Designing a minibinder for a DinB-like protein

The target is a DinB-like domain-containing protein from Chloroflexi bacterium 54-19, possibly a single domain of it: MSEDAVERLMVKSFTTFIINSIEGVMKCLDGFDEQQLNWRPPAAESNSLYVIANHVLQNSQENLLKILGGQATSELPIKGISREEIFSAQGNSPQLLYKEWQVLKQEIIRQLNGLSDKELNREIEHPRRGCITVHDILLAVTSHMAEHLGHAELTRDMVKRI

The starting binder has 77 residues: MSFEEIFRFIRDGNGRGDIYLVVLLSELRYLTSRLAYYPNNDNDPEIISLLKERIYNIGKKIINALKEIEEERKKSK

The two are predicted to dock like this:
């Protein structure tokens, strides 16, 4: 087929899978106490559930709202934190991250609902990757969030067994 | 076939199934990368078993996603 009759089929699919992956990460925090949330697997360079969840929120905001959507830092729905702060983060409850996700999710949906499949070839200057397309950003975010979902699910299953 | 080759193959596809396959291969990439860390660190055998089980389940999902892609491409003709 040379053309898709649905103007937004690919963007809707990207949106669905990105949202589902991040929600899957957030669900991995359910029911755990402070020690469990901040527990790190014994492998070198492993991250806790709290760090993983914090990272997906910060990364998705940067890529989808700031880079893709052009929003100023002052307009972003959650406070940005440095890479060092993300990977050293600890929390006594998932509630802050749940609240951040609720706000962030609505803004991501709004931003992506404003796109059509026609815009997938539009070029954007990425601060670290140079000139790339909207399609490249959506693929990269889809892949990145799914990777972290796998990370979070494995970590959750480990936590349950200790 | 490398993940870059698979990624390029999926990028040329336009269906929901093609994007779902990106999700599954990305999860698989993470899980397989962890095998190198855990065996080399003499970690708990239960962690290794858990990791292998998840890789196996992703493999089954990939087979189903390929079937979905095949069906979607038939409908687009």
């Amino acid at each position: 087929m040379s053309e898709d009759a649905v103007e937004r089929l690919m963007v809707k699919s990207f949106t669905t899978f990105i949202i589902n992956s991040i929600e899957g990460v957030m669900k991995c925090l359910d029911g755990f106490d402070e020690q469990q949330l901040n527990w790190r697997p014994p492998a070198a360079e492993s991250n806790s559930l709290y760090v993983i969840a914090n990272h997906v929120l910060q990364n998705s905001q940067e890529n989808l709202l700031k880079i893709l959507g052009g929003q100023a830092t002052s307009e972003l729905p959650i406070k940005g934190i440095s890479r060092e702060e993300i990977f050293s983060a600890q929390g006594n409850s998932p509630q802050l991250l749940y609240k951040e996700w609720q706000v962030l999710k609505q803004e991501i949906i709004r931003q992506l609902n404003g796109l059509s499949d026609k815009e997938l070839n539009r070029e954007i200057e990425h601060p670290r990757r140079g000139c790339i397309t909207v399609h490249d950003i959506l693929l990269a975010v889809t892949s990145h969030m799914a990777e972290h979902l796998g990370h979070a699910e494995l970590t959750r299953d480990m936590v349950k067994r200790i | 076939m490398s993940f870059e080759e698979i990624f390029r193959f999926i990028r040329d596809g336009n269906g929901r199934g093609d994007i779902y396959l990106v999700v599954l291969l990305s999860e698989l990439r993470y899980l397989t990368s962890r095998l190198a860390y855990y065996p080399n660190n003499d970690n708990d055998p239960e962690i290794i078993s858990l990791l292998k089980e998840r890789i196996y389940n992703i493999g089954k999902k990939i087979i189903n996603a390929l079937k979905e892609i095949e069906e979607e491409r038939k409908k687009s003709k």

The site spans two helical stretches of the target, Leu9 to Ser21 and His135 to Arg161, and a loop from Pro41 to Ser46. The binder lays its second helix across this surface, flanked by its first and third. All structures and binding changes here come from computer prediction, not laboratory measurement. Each step mutates the current lead, the best binder so far, and is compared with it.

1. What does Ile19Ala+Tyr30Phe+Leu31Asn do to the starting binder? Result: The modelled interaction gets much weaker, with no reliable placement of the binder. In the lead, Ile19 rests against the target's Met10, Ser13, Phe14 and Phe17, Tyr30 hydrogen-bonds to target His151, and Leu31 grazes target Gly150. The mutations remove nonpolar bulk and a bonding hydroxyl together, so this step cannot assign the blame.

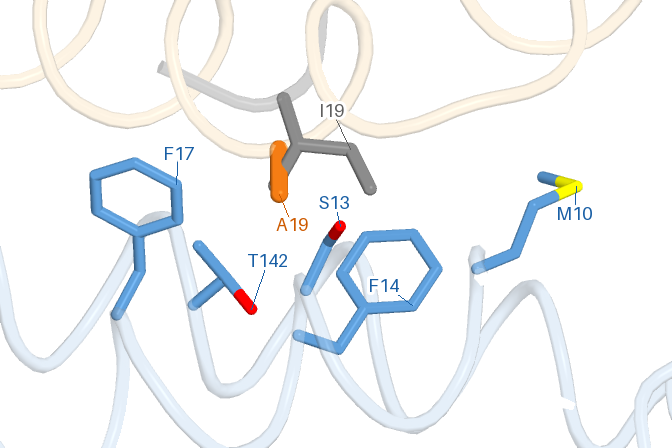
Ile19Ala near Met10, Ser13, Phe14 and Phe17, with the old side chain gray, the new one orange and target residues blue. Throughout, dashed lines are the polar contacts of just the one model drawn; the text follows the consensus of the predictions, so the two can differ.

2. How does Tyr20Asp+Arg34His+Leu50Lys fare? Result: Predicted affinity is far lower, and the binder's position becomes uncertain. The lead's Tyr20 lies against target Phe17, its Leu50 meets target Leu154 and Asp157, and its Arg34 just reaches the target loop. Putting charges beside two nonpolar side chains may be costly, though neither is tested alone.

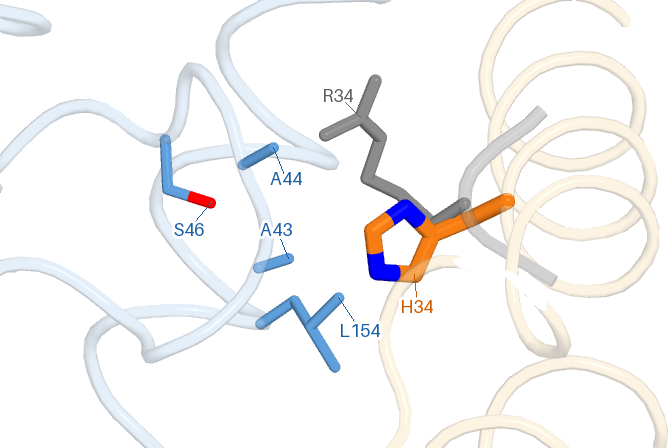
Arg34His, overlaid on the lead's pose, near target Ala43, Ala44, Ser46 and Leu154.

3. What happens with Ser26Asn, in the middle of the second helix? Result: This is expected to hurt binding. Asparagine keeps the serine's hydrogen bond to target Ser143 but loses its contact with target Ala146. The smaller side chain probably fits better where the helices approach closely.

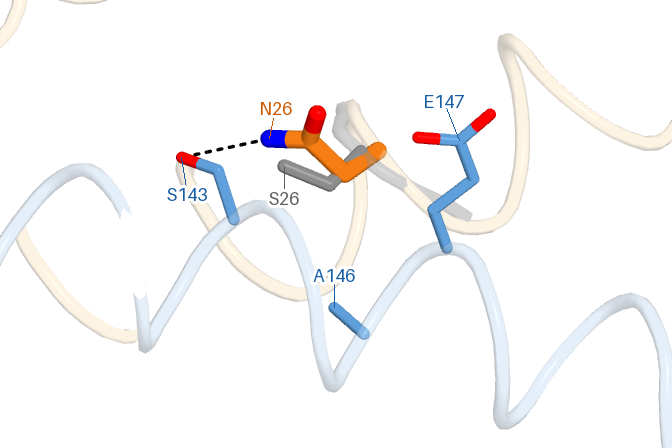
Ser26Asn beside target Ser143, Ala146 and Glu147.

4. What about Ile19Ala on its own? Result: The modelled interaction weakens sharply, leaving no dependable binding arrangement. Alanine's methyl group is probably too short to fill the space isoleucine occupies among the target's Met10, Phe14 and Phe17. This mutation could by itself account for step 1.

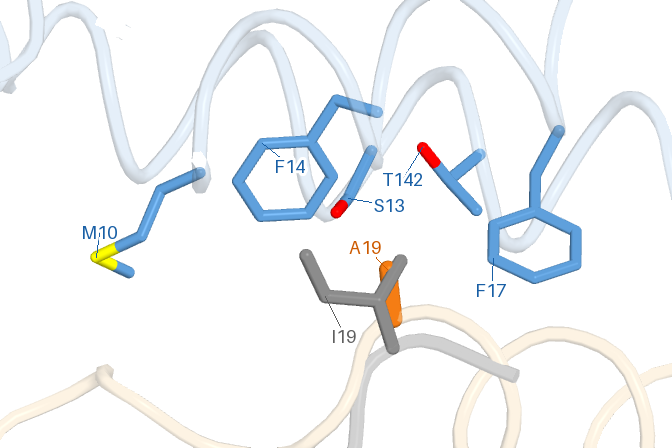
Ile19Ala with target Met10, Ser13, Phe14, Phe17 and Thr142.

5. What is the effect of Arg16Glu+Val23Ser+Glu27Arg? Result: Predicted affinity falls steeply, and the complex cannot be modelled with confidence. The lead's Arg16 and Val23 both touch target Phe17, and Val23 also meets target Ala146. Reversing the charge of binder Glu27 might ease repulsion from target Glu153, but any benefit is hidden, perhaps by the loss of nonpolar cover on that phenylalanine.

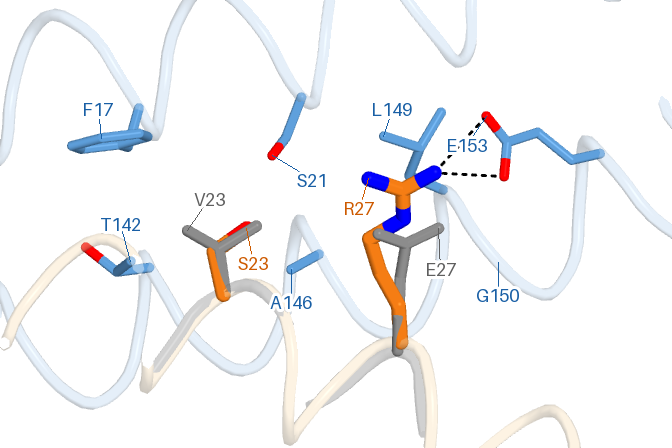
Glu27Arg and Val23Ser near target Phe17, Ala146, Leu149 and Glu153.

6. How does Ile19Arg compare with the lead? Result: It is expected to hurt greatly, and the binder finds no convincing position. Arginine brings a long, charged side chain to the largely nonpolar patch around target Phe14 and Phe17. Its size and its need for water or a counter-charge both seem ill suited there.

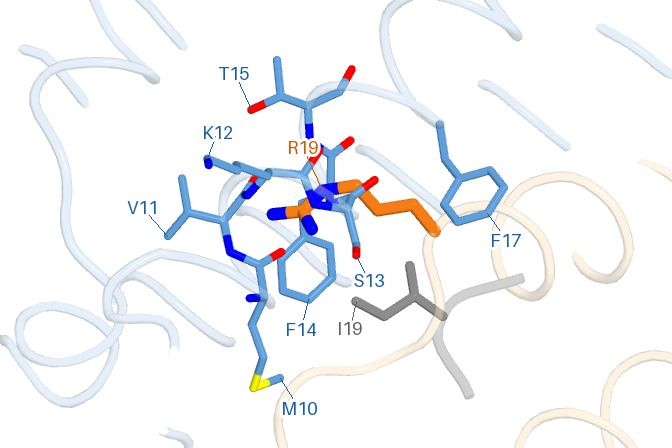
Ile19Arg, overlaid on the lead's pose, near target Met10, Ser13, Phe14 and Phe17.

7. What comes of Leu50Gln+Leu51Trp+Ser76Ile, all in the third helix? Result: The modelled interaction gets weaker, and its geometry is in doubt. Both binder leucines lean on target Leu154 in the lead, while Ser76 has no consistent partner. Making one leucine polar and the other much bulkier may spoil that nonpolar fit, but their effects cannot be separated.

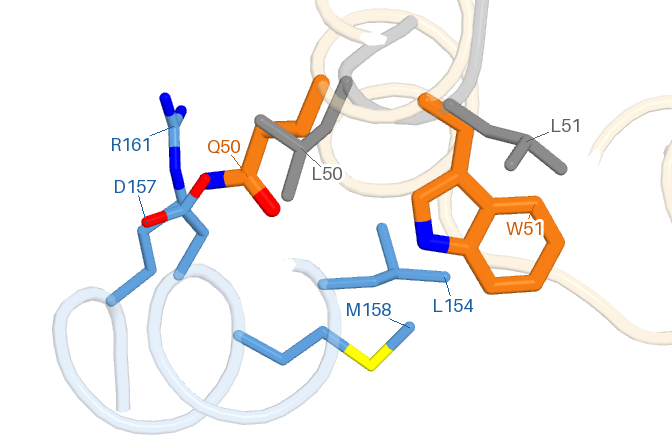
Leu50Gln and Leu51Trp, overlaid on the lead's pose, near target Leu154, Asp157 and Met158.

8. What does Arg11Val+Arg29Ser+Asn43Asp change? Result: Predicted affinity is much lower, with no trustworthy model of the contacts. The lead's Arg11 forms a salt bridge with target Asp136, its Arg29 brushes target Glu147, and its Asn43 makes no steady contact. Losing two positive charges near acidic target residues is a plausible cause.

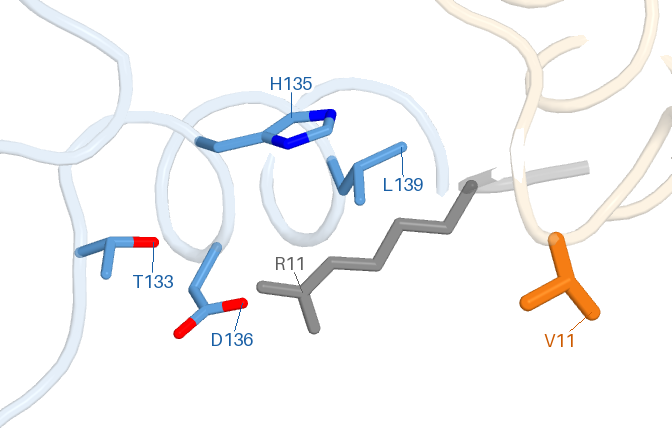
Arg11Val, overlaid on the lead's pose, near target His135, Asp136 and Leu139.

9. What follows from Ile19Gly? Result: A large drop in predicted affinity, with the binder's placement unresolved. Glycine offers no side chain to the target's Met10, Phe14 and Phe17, and it tends to destabilize helices. As with alanine, an unfilled space is a likely problem.

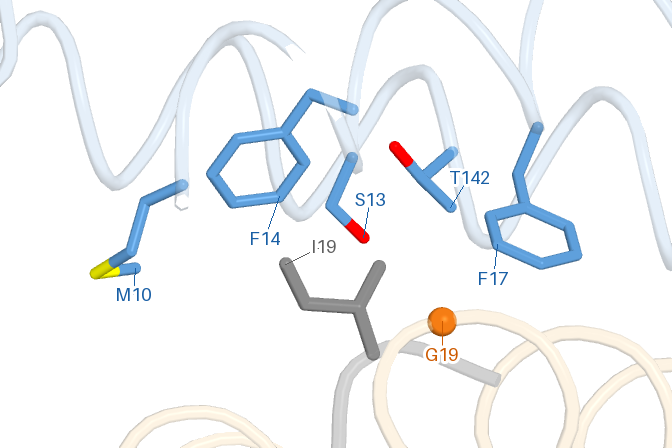
Ile19Gly with target Met10, Ser13, Phe14 and Phe17.

10. How does Arg11Gly+Val22Ala+Tyr38Ile perform? Result: The combination is expected to hurt, and the predicted complex is unreliable. It removes the salt bridge to target Asp136, trims the valine against target Ser143, and replaces the ring touching target Ala43 and Met158. Any of these could contribute. The starting binder is still the lead.

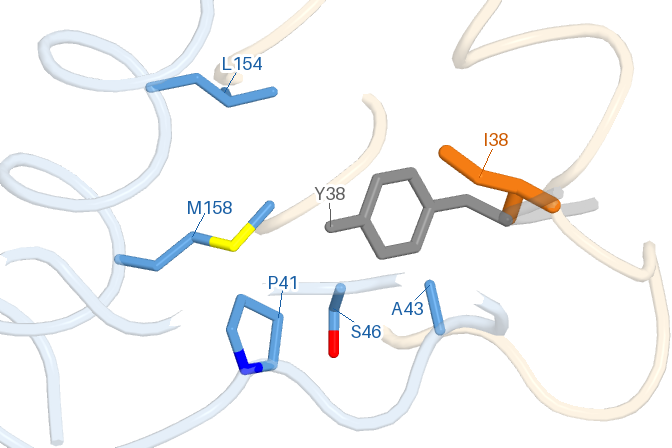
Tyr38Ile near target Pro41, Ala43, Leu154 and Met158.

11. Does Phe7Ile, in the first helix, make a difference? Result: Predicted affinity is about the same. Isoleucine touches target Leu139 just as phenylalanine does, suggesting that this nonpolar contact does not need an aromatic ring. The lead keeps Phe7.

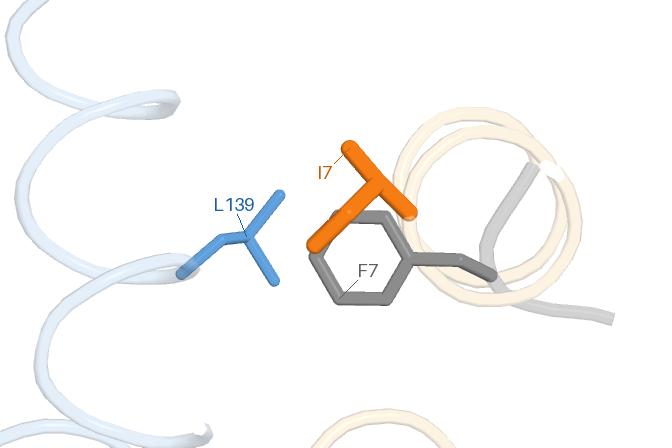
Phe7Ile beside target Leu139.

12. What does Ile19Phe+Glu46Gln+Ser76His do? Result: The modelled interaction is far weaker, and no binding arrangement is well supported. In the lead, binder Glu46 only skims target Arg161, and binder Ser76 has no regular contact. Suspicion therefore falls on the ring at position 19, which may crowd target Phe14 and Phe17, although it is not tested alone.

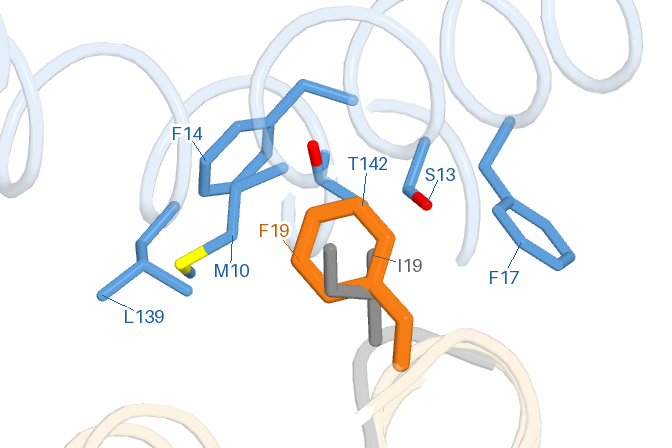
Ile19Phe near target Met10, Phe14, Phe17 and Leu139.

13. And Ile19Val? Result: Predicted affinity is higher, and this becomes the current lead. Valine keeps the contacts with the target's Met10, Ser13, Phe14 and Phe17, so the partners alone do not explain the gain. Branched and nonpolar like isoleucine but one carbon smaller, it may fit more comfortably while still filling space that alanine and glycine leave empty.

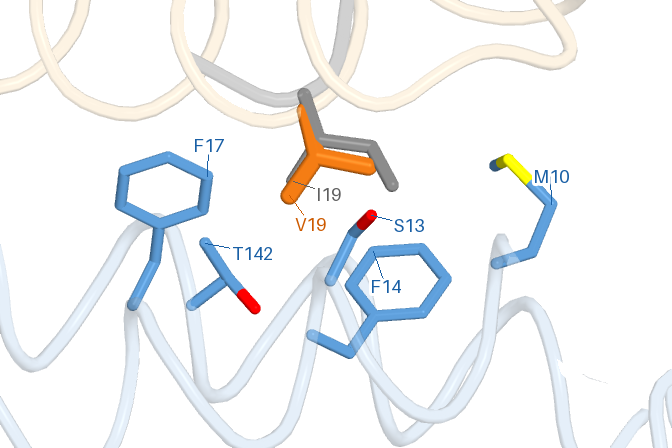
Ile19Val with target Met10, Ser13, Phe14 and Phe17.

14. What does Asn14Lys+Thr32Ser+Arg54Lys do to the Val19 lead? Result: The modelled interaction gets much stronger, and all three mutations are carried forward. Binder position 14 grazes target Leu9 and Met10 before and after, and position 32 has no steady partner. Lys54 keeps the arginine's salt bridge to target Asp157 and stays near target Arg156, but gives up Glu153 to lie against Leu154. That shift may help, though no mutation here can be credited individually.

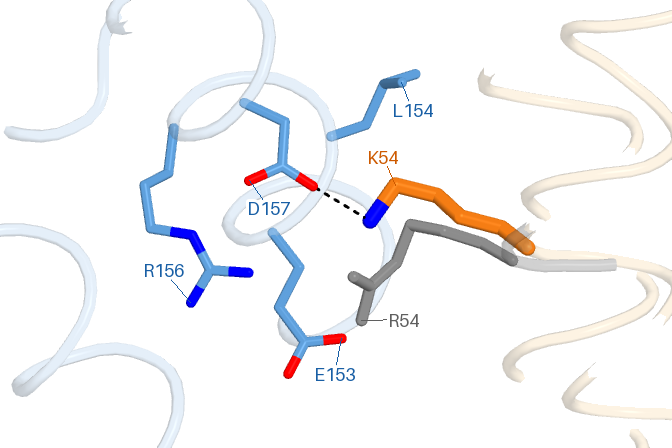
Arg54Lys among target Glu153, Leu154, Arg156 and Asp157.

15. How does Tyr20His affect this new lead? Result: The modelled interaction is essentially unchanged. Histidine takes over the tyrosine's contact with target Phe17, so a smaller, more polar ring appears sufficient. Tyr20 stays in the lead.

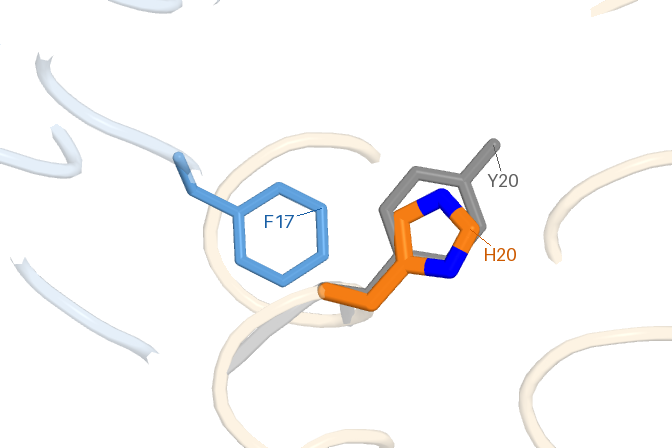
Tyr20His beside target Phe17.

16. What about Leu51Ile? Result: It is expected neither to help nor to hurt appreciably. Both isomers touch target Leu154. Binder Arg34 loses a hydrogen bond to the backbone of target Ala44, at no evident cost. The mutation is not carried forward.

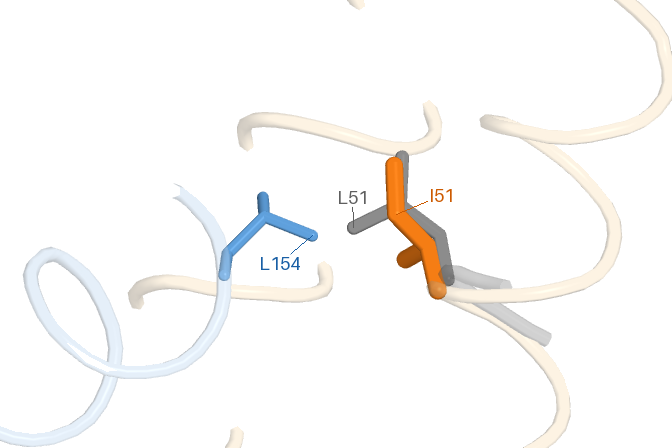
Leu51Ile beside target Leu154.

17. What happens when Lys54Glu reverses a charge? Result: Predicted affinity is far lower. The salt bridge to target Asp157 disappears, and the glutamate sits near two like charges, target Glu153 and Asp157. Binder positions 50 and 54 also lose contact with target Leu154. Repulsion from the acidic pair probably outweighs any attraction to target Arg156.

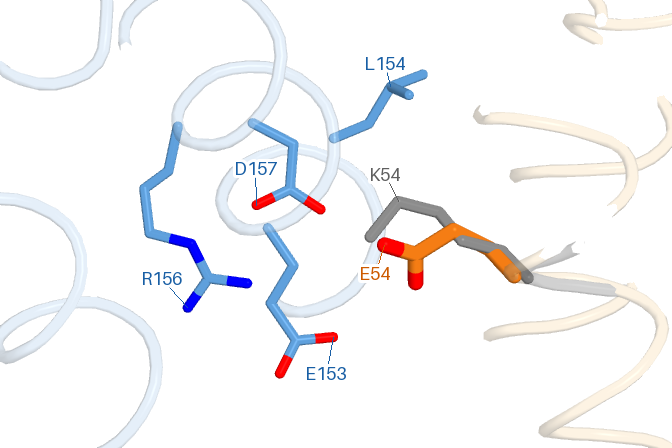
Lys54Glu among target Glu153, Leu154, Arg156 and Asp157.

18. How does Lys14Ala+Glu46Ile+Leu51Phe fare? Result: The modelled interaction gets much weaker. Binder Ala14 still skims target Leu9 and Met10, Ile46 makes fuller contact with target Arg161, and Phe51 stays against target Leu154. Elsewhere, binder Tyr30 and Arg34 gain hydrogen bonds to target His151 and Ser46, while binder Arg16, Arg34 and Tyr37 lose contact with target Ser13, Leu154 and Ala43, respectively. These mixed changes do not clearly explain so large a loss.

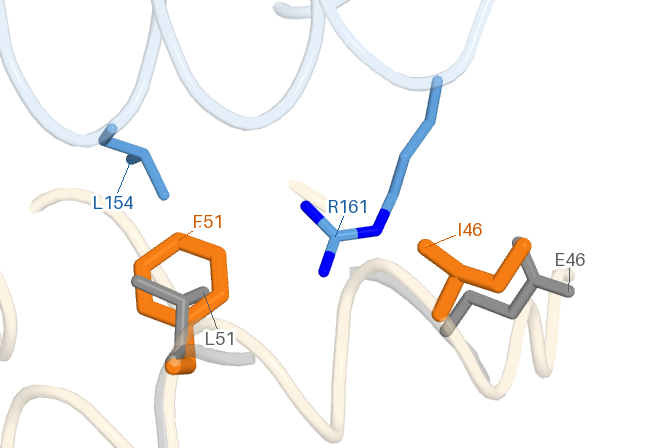
Leu51Phe and Glu46Ile near target Leu154 and Arg161.

The best design overall comes from step 14 and carries Asn14Lys+Ile19Val+Thr32Ser+Arg54Lys. Its interface is modelled confidently, and its predicted affinity is far higher than the starting binder's.

Its sequence is: MSFEEIFRFIRDGKGRGDVYLVVLLSELRYLSSRLAYYPNNDNDPEIISLLKEKIYNIGKKIINALKEIEEERKKSK

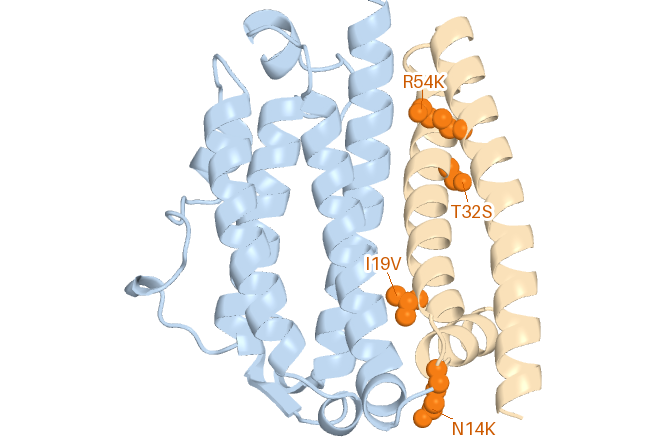
The final complex, with the target pale blue, the binder pale orange and the side chains that differ from the start as orange spheres.

What does this target want from a binder? Single mutations give the clearest evidence. The predictions favor a compact, branched, nonpolar side chain at binder position 19, facing the target's Met10, Phe14 and Phe17: valine does best, then isoleucine. They favor serine over asparagine at 26, against target Ser143, and lysine over glutamate at 54, beside target Asp157. There is some latitude at 7 and 51, which accept isoleucine, and at 20, which accepts histidine.

The rest of the modelled interface is tested only in combinations or not at all. Binder Val22, Val23 and Tyr30 lie along the target helix from Ser143 to His151. Binder Ile47, Leu50 and Leu51 give nonpolar cover to target Leu154 and Met158, while binder Arg34, Tyr37 and Tyr38 meet the target loop. Binder Arg11 and Arg29 pair with target Asp136 and Glu147. The predictions favor keeping these nonpolar contacts and positive charges, and avoiding glycine, alanine, arginine and possibly phenylalanine at 19, asparagine at 26, and a negative charge at 54.